The target is a phage protein of the HK97 gp10 family, from Bacillota.

Target sequence: MGSYNIEEVIRRAKNAVWDSANKIEKETKKTISEEVDSTVYSYKPKHKVIRRKKSGGLADESNIVTTSKRKGVGLEMEAENKATGRNGFSGLTEVTEYGTAANWNGTPSARPFMEKSAKKLENKLAKTLKEQLKKQGFDVK

Starting minibinder: MPKIKIYSSFGLAIPRFLAKKKGLEPPPLDTEEELIEVLRELSEEDRRIIENTGEFLSVEYIPSN

This is the structural model for those sequences.
Amino acid sequence: MGSYNIEEVIRRAKNAVWDSANKIEKETKKTISEEVDSTVYSYKPKHKVIRRKKSGGLADESNIVTTSKRKGVGLEMEAENKATGRNGFSGLTEVTEYGTAANWNGTPSARPFMEKSAKKLENKLAKTLKEQLKKQGFDVK
Amino acid sequence: MPKIKIYSSFGLAIPRFLAKKKGLEPPPLDTEEELIEVLRELSEEDRRIIENTGEFLSVEYIPSN
């Protein structure tokens, strides 16, 4: 009671959350990009390839758009992959994620790279945030 | 268009603790005033448990419309 300062704890937690924004953004874009490589481009070349430089496709981090805002004592972020297909086709992410209803001639099934990214991100981002909490004096593990 | 929504907040840890302890699911706490009000009603031991969980993160997959 005497040594516990509720307002100080809230302020330190808020600062940790807000100070983690850039690392959360970077880890999110990296995870989505890597998941495209493993889920969408699951075909493995026989030779080690630095997956050719990401050049405007789904794995190009410039197509992974994030927005963030402080909300109360928290931080809210949304991520989308806005890569376009041929002739500016805006549905590339959706047809990749969900597949097509018409499965003509081996049209690929769903390759849900965003859903798989979300599952991986929970653990990765929790670790990132805990590191920032430790910097703010929390005894998290 | 599929989205990933990420929310980080101390205000997540309190409902998570209360759900485990009391079987209740109170609404998320967004403001400092709400956090102070709820934390004042808890013991110092419970406050330290909550803060040390580090469970301040939620990731949600939002499928397309």
């Amino acid at each position: 009671m005497g040594s516990y300062n509720i307002e100080e704890v809230i302020r330190r937690a808020k600062n940790a959350v807000w100070d983690s924004a850039n690392k959360i953004e970077k880890e999110t874009k990296k995870t989505i990009s890597e998941e495209v490589d493993s889920t969408v481009y699951s075909y493995k070349p026989k030779h080690k390839v630095i997956r050719r430089k990401k050049s405007g496709g789904l794995a190009d981090e410039s197509n992974i758009v994030t927005t963030s805002k402080r909300k109360g004592v928290g931080l809210e972020m949304e991520a989308e992959n806005k890569a376009t297909g041929r002739n500016g086709f805006s549905g590339l992410t959706e047809v990749t994620e969900y597949g097509t209803a018409a499965n003509w001639n081996g049209t690929p099934s769903a390759r849900p790279f965003m859903e798989k990214s979300a599952k991986k991100l929970e653990n990765k981002l929790a670790k990132t945030l805990k590191e920032q909490l430790k910097k703010q004096g929390f005894d998290v593990k | 268009m599929p989205k990933i929504k990420i929310y980080s907040s101390f205000g997540l840890a309190i409902p998570r603790f209360l759900a485990k302890k009391k079987g209740l699911e109170p609404p998320p706490l967004d403001t400092e005033e709400e956090l102070i009000e709820v934390l004042r009603e808890l013991s110092e031991e419970d406050r330290r448990i909550i803060e040390n969980t580090g469970e301040f993160l939620s990731v949600e997959y939002i499928p397309s419309n």

All structures and outcomes here are computed predictions, not laboratory measurements.

The first candidate, L24I/L35I, ranks about level with the starting design, which remains the incumbent. In the binder's second helix, L35 rests against target I10 and V73, while the beta-branched isoleucine keeps only I10. Neighbouring binder residues also lose some packing. Loop position 24 has no lasting contact with the target as either residue.

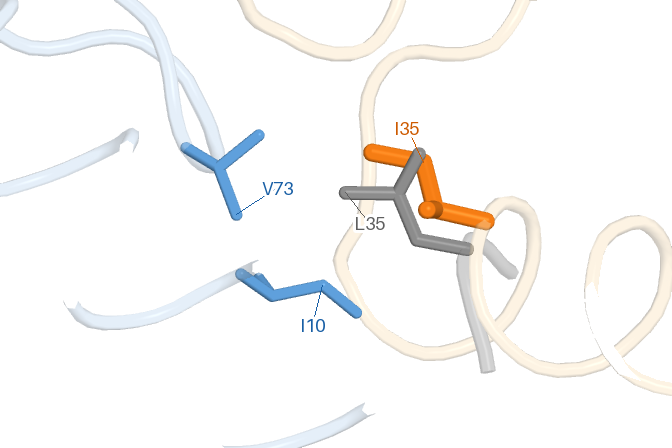
L35I beside target I10 and V73, with the old side chain gray, the new one orange and target residues blue. In every panel, a dashed line is a polar contact in that particular model; the description keeps to bonds found in a majority of the models.

I4V/R40K leaves the ranking essentially unchanged and is not kept. I4, on the binder's first strand, lies among target I32, M114, S117, A118 and L121. Valine, a carbon shorter, retains just A118 and the backbone hydrogen bond with target A79. In the second helix, K40 only grazes target I6, where the arginine packed. The thinner packing carries no evident cost in this pair.

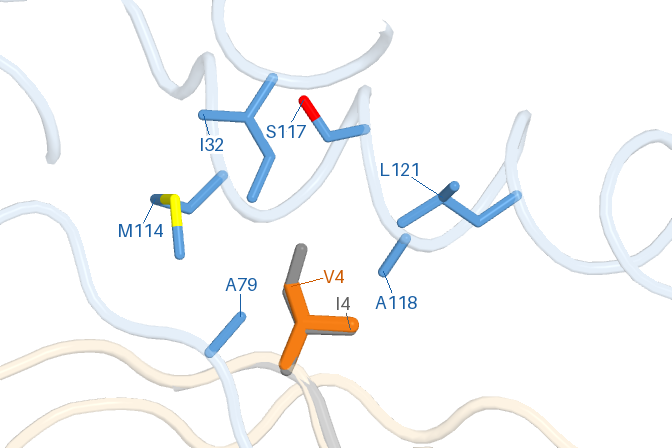
I4V among target I32, A79, M114, S117, A118 and L121.

P2R/Y7M ties with the incumbent and is set aside. The binder's loop residue P2 sits against target T93, E97, Y98 and M114. Arginine gives up M114 but hydrogen-bonds to T93 and reaches E94, plausibly a fair trade on an acidic patch. On the first strand, methionine merely brushes target L75 and E76, which the tyrosine lay against.

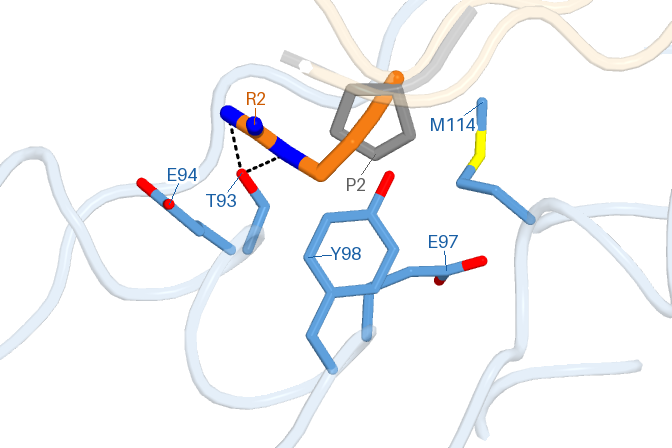
P2R with target T93, E94, E97, Y98 and M114.

With P2L/L39I, the design ranks worse. Leucine at binder position 2 keeps target T93, E97 and M114 but loses Y98, while I39 meets target I6 and I10 as L39 did. Nearby, binder M1 loses its backbone hydrogen bond to target E94, and binder K3 its salt bridge to target E80. Proline's rigidity may help position this end of the chain, but both bonds also vanish harmlessly in P2R/Y7M, so the cause stays open.

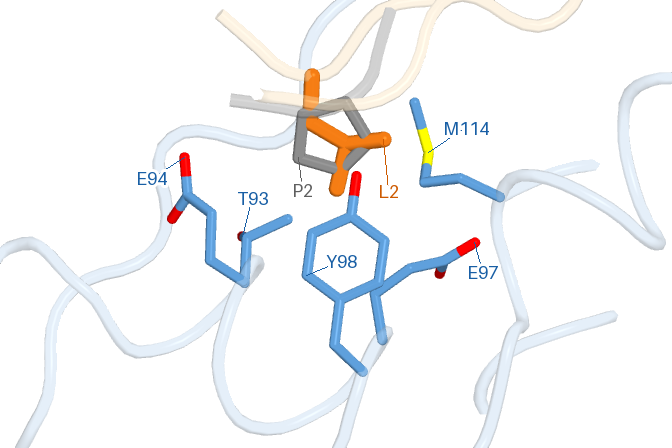
P2L with target T93, E94, E97, Y98 and M114.

S9T/R40E makes no real difference to the ranking, and the incumbent stays. Binder loop position 9 only skims target V17, V73 and G74, with or without the extra methyl. E40 leans on target I6 as R40 did, which suggests that this contact needs the side chain's carbon stem more than its charge.

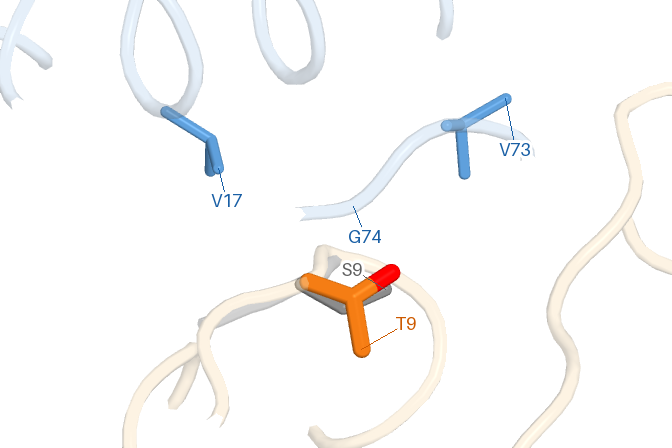
S9T near target V17, V73 and G74.

Next comes E32K/E44K, which ranks far worse. E32 in the binder's second helix had packed against target I10, and E44 in the third against target Y4. Neither lysine holds a steady contact, and the binder shifts on the target, with binder I6 and S8 losing their packing on target M77 and V17. Turning both acids into bases may upset the electrostatics that place these helices, though the two effects cannot be separated.

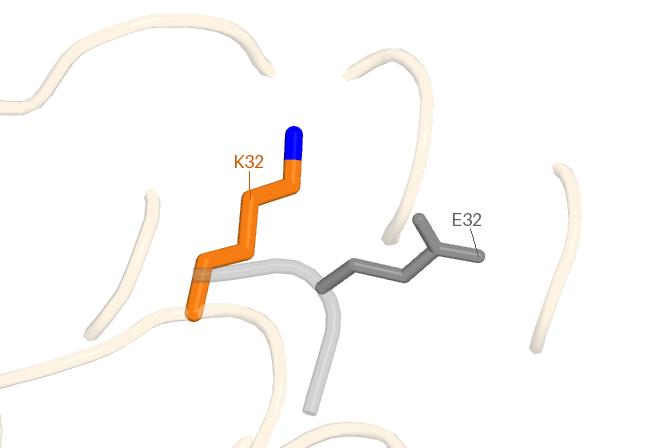
E32K, with the old binder laid onto the new pose and no target residue near enough to draw.

K3R/P63G ranks alongside the incumbent without replacing it. On the first strand, K3 forms salt bridges with target E78 and E80. Arginine lies against both and keeps the bridge to E78, so the positive charge still has a partner. Near the binder's C-terminus, position 63 makes only glancing contact with target Y98 as either proline or glycine.

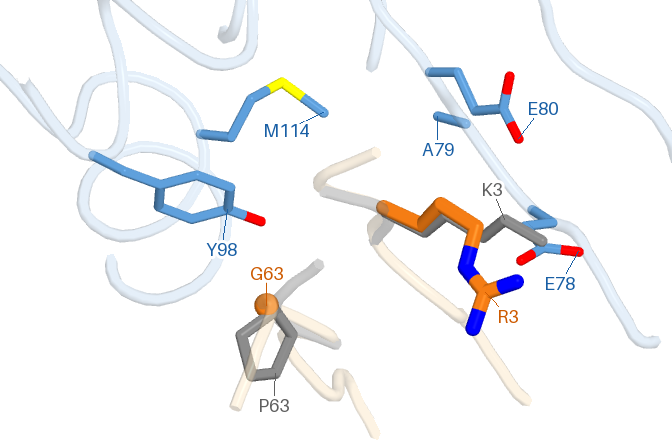
K3R and P63G with target E78, A79, E80, Y98 and M114.

The candidate I6G/R47K ranks far worse. Binder I6 extends from the first strand into target I24, T28, M77 and L125. Glycine preserves the backbone hydrogen bond with M77 but has no side chain to fill that space, and binder D30 also loses its backbone pairing with target V73. K47 retains the arginine's contacts with target Y4 and I6. An emptied hydrophobic pocket and a floppier strand would explain the drop, although I6G is not tested alone.

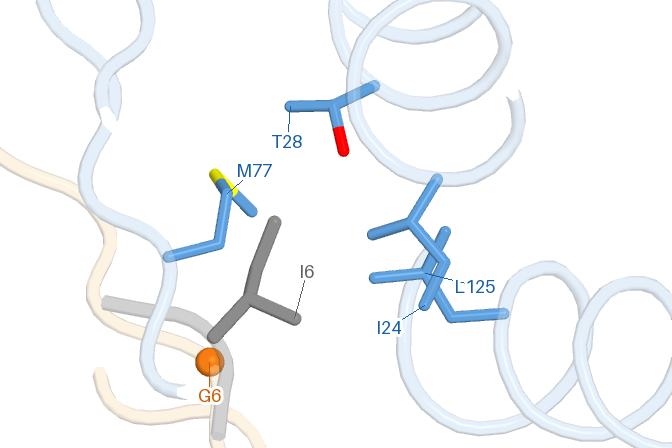
I6G with target I24, T28, M77 and L125.

L29P/T53S ranks better and becomes the incumbent, so both swaps carry forward. Binder L29 had no stable target contact, whereas P29 lightly touches target V73. In the third helix, S53 grazes target K130, as threonine did, and also V140. Elsewhere, binder Y7 gains packing on target K71 and G74 and a hydrogen bond to the K71 backbone. Proline may steady the loop beside binder D30, but such faint direct contacts do not show which swap helps.

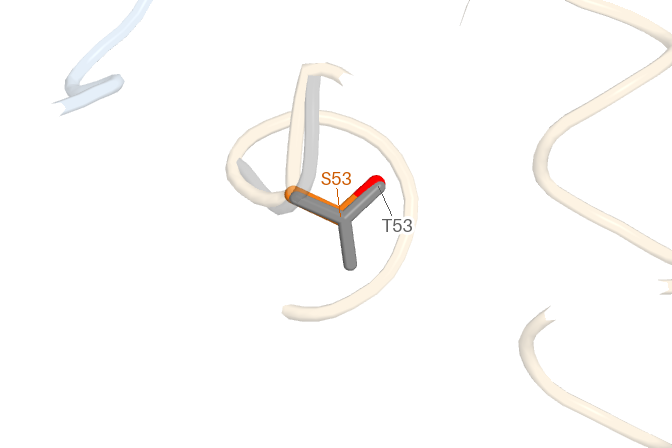
T53S, with no target residue close enough to be drawn.

I6L/S64N comes out about even and is not adopted. Leucine at binder position 6 keeps the backbone bond to target M77 and packs against M77 and L125, though it loses T28. In the binder's tail, N64 drops the serine's hydrogen bond to target E94 while holding on to Y98. The pocket around position 6 seems to accept another aliphatic side chain of the same size.

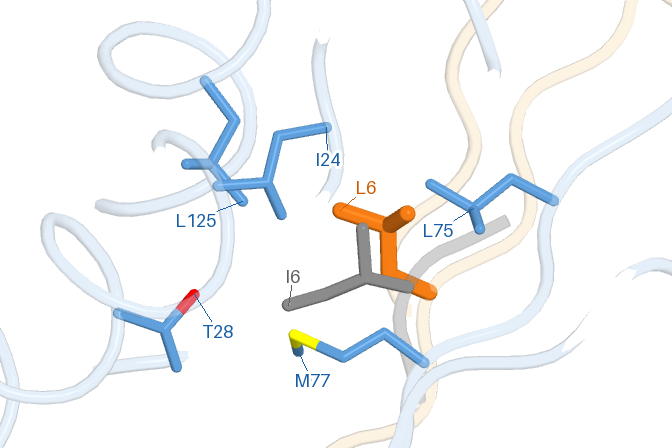
I6L among target I24, T28, L75, M77 and L125.

For K3Y/R47H, the ranking is worse. Tyrosine lies against target E78 and E80 but cannot replace the lysine's salt bridges. In the third helix, the shorter H47 keeps target I6 and loses target Y4, which also slips away from binder R48. Lost charge pairing, a looser hold on that tyrosine, or both could be responsible.

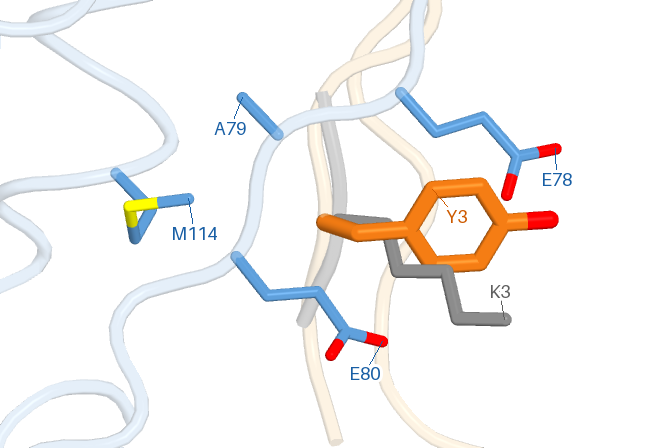
K3Y with target E78, A79, E80 and M114.

I4V/L57K ranks far worse than the incumbent. Valine again keeps only target A118 and the backbone bond with A79. On the binder's second strand, L57 had packed against target L125 and L129, and lysine finds no steady partner. Since I4V was tolerated alongside R40K, a charge facing these leucines is a plausible problem, though thinning the packing of both strands at once may also matter.

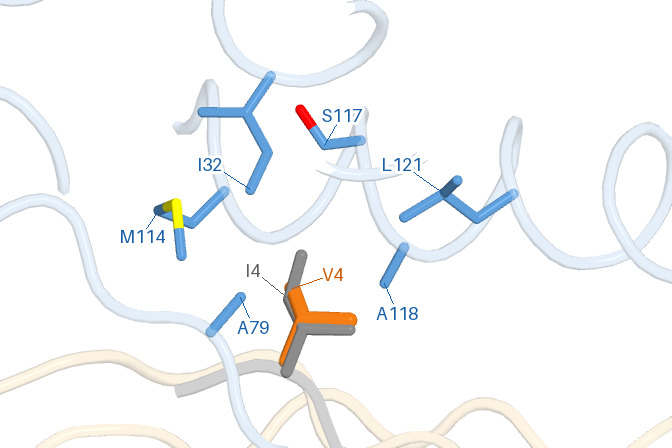
I4V beside target I32, A79, M114, S117, A118 and L121.

M1G/S8A ranks much the same, leaving the incumbent in place. Glycine sheds the methionine's packing on target E80 and T93, while its backbone hydrogen-bonds to target E80 and E94. On the first strand, A8 reproduces the serine's contact with target V17 and its backbone pairing with L75, so the hydroxyl appears dispensable.

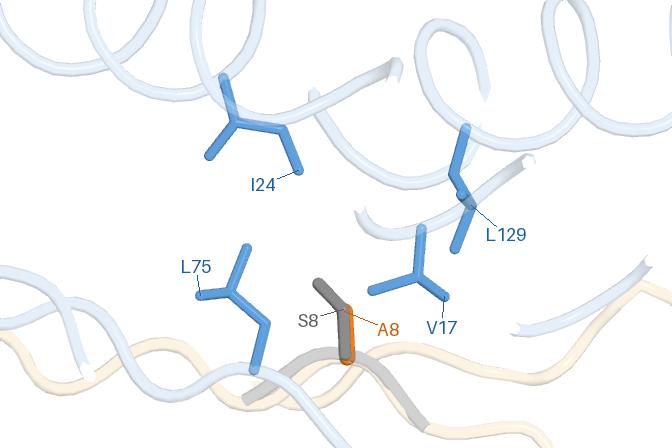
S8A with target V17, I24, L75 and L129.

The pair P29V/S53W ranks worse. Valine loses the proline's light touch on target V73, and tryptophan, for all its size, only skims target K130 and no longer reaches V140. These small contact changes explain little. A less constrained loop or poorly accommodated bulk at the end of the third helix are both possibilities.

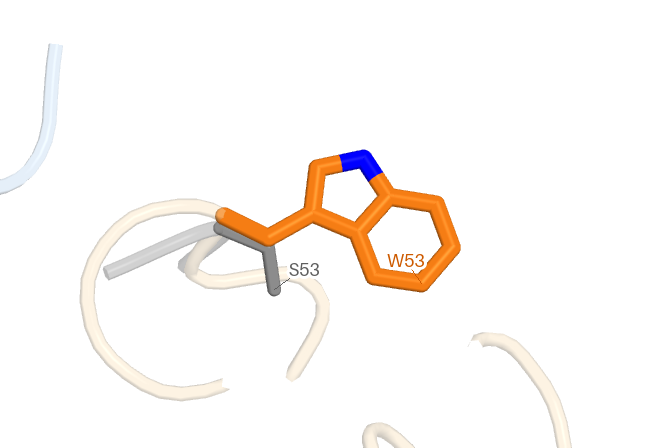
S53W, with no target residue near enough to show.

K20R/L24I ranks better and takes over as the incumbent. Neither position, 20 in the binder's first helix or 24 in the following loop, holds a target contact before or after. Elsewhere, binder I6, I36 and F56 pick up target I24, E7 and L129 respectively, while binder Y7 loses its hydrogen bond to target K71 and binder E32 its salt bridge to target K14. The effect may act through the binder's own fold, but the contacts do not establish this or single out either swap.

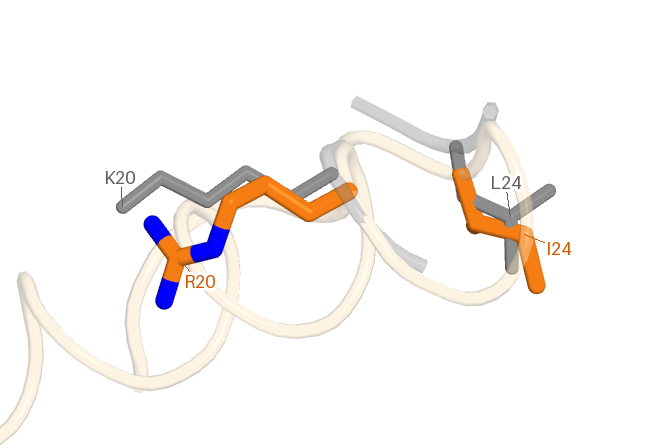
K20R and L24I, with no target residue close enough to appear.

With I4Y/G54Q, the candidate ranks worse. The new tyrosine keeps most of the isoleucine's neighbours and adds hydrogen bonds to target S117 and the M114 backbone. Binder Q54 packs against target L133 and V140 and bonds to the D139 backbone, where glycine made only passing contact. Meanwhile, binder P2 and I6 lose target M114 and I24, and binder K3 its bridge to target E80. The ring may crowd the strand, or the loop may need glycine's flexibility; added contacts alone do not secure a better rank.

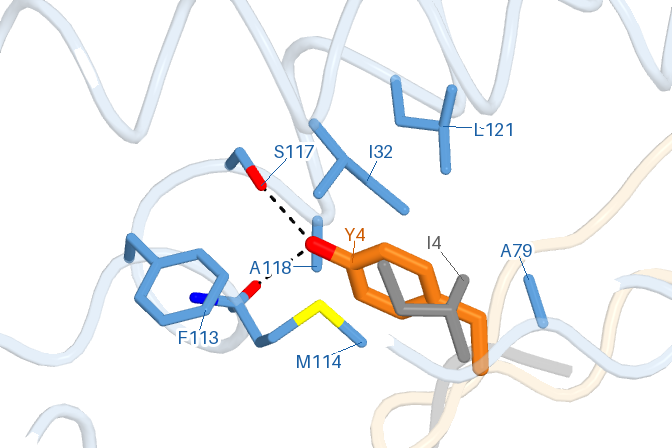
I4Y among target I32, A79, F113, M114, S117, A118 and L121.

R48Q/L57F ranks far worse. Both positions keep their partners, with Q48 on target Y4 and F57 on target E122, L125 and A126. Elsewhere, binder I6 stops packing against target M77, and binder L35 against target V73. The rigid ring may disturb nearby packing, or the arginine's charge may matter, but the contacts do not account for so large a drop.

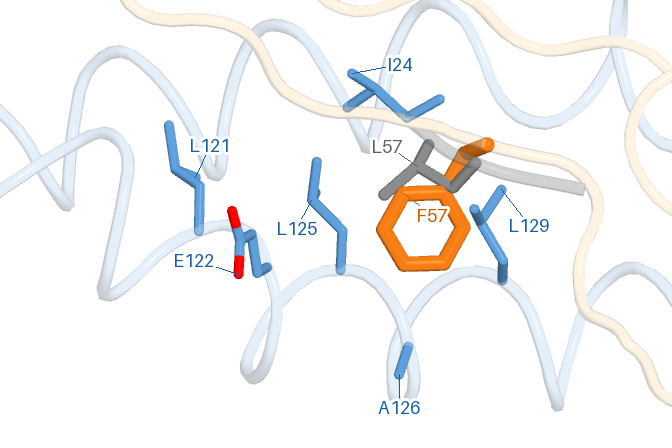
L57F with target I24, L121, E122, L125, A126 and L129.

The best design overall carries K20R/L24I/L29P/T53S. It ranks better than the start, and its interface is predicted with confidence.

Final sequence: MPKIKIYSSFGLAIPRFLARKKGIEPPPPDTEEELIEVLRELSEEDRRIIENSGEFLSVEYIPSN

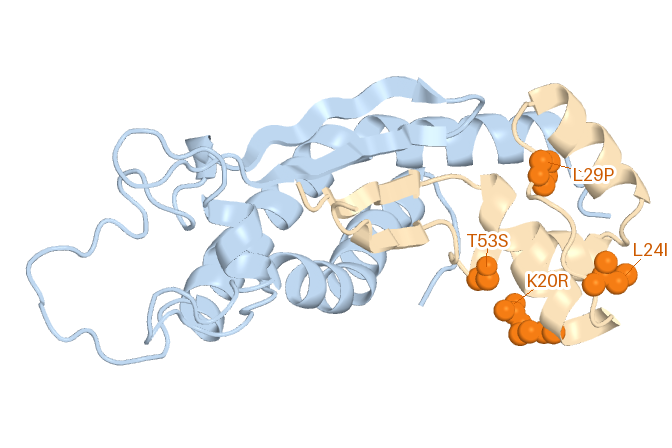
The whole final complex, with the target pale blue, the binder pale orange and side chains that differ from the start as orange spheres.

The predictions favor a binder whose first strand pairs with the target's, joining the backbones of binder positions 4, 6 and 8 to target A79, M77 and L75. Positions 4 and 6 suit medium aliphatic side chains that reach the target's helices, with valine tolerated at 4 in one pairing and leucine at 6. Position 8 accepts serine or alanine, and position 3 suits lysine or arginine facing target E78 and E80.

On the second strand, the favored design lays L57 and V59 along the target helix from A118 to A126, while binder Y61 hydrogen-bonds to target E97 and Y98. Binder F10, L35 and L39 supply hydrophobic packing around target I10, with E32 alongside, and binder E44, R47, R48 and E51 surround target Y4.

Because swaps come in pairs, the warnings are tentative. The largest losses accompany glycine at binder position 6, lysine or phenylalanine at 57, and lysines at both 32 and 44. Tyrosine at 3 or 4, histidine at 47 and tryptophan at 53 are among the swaps in candidates that also rank worse. What the predictions reward is keeping the central contacts while making modest changes at or beyond the rim, here P29 with S53 and R20 with I24.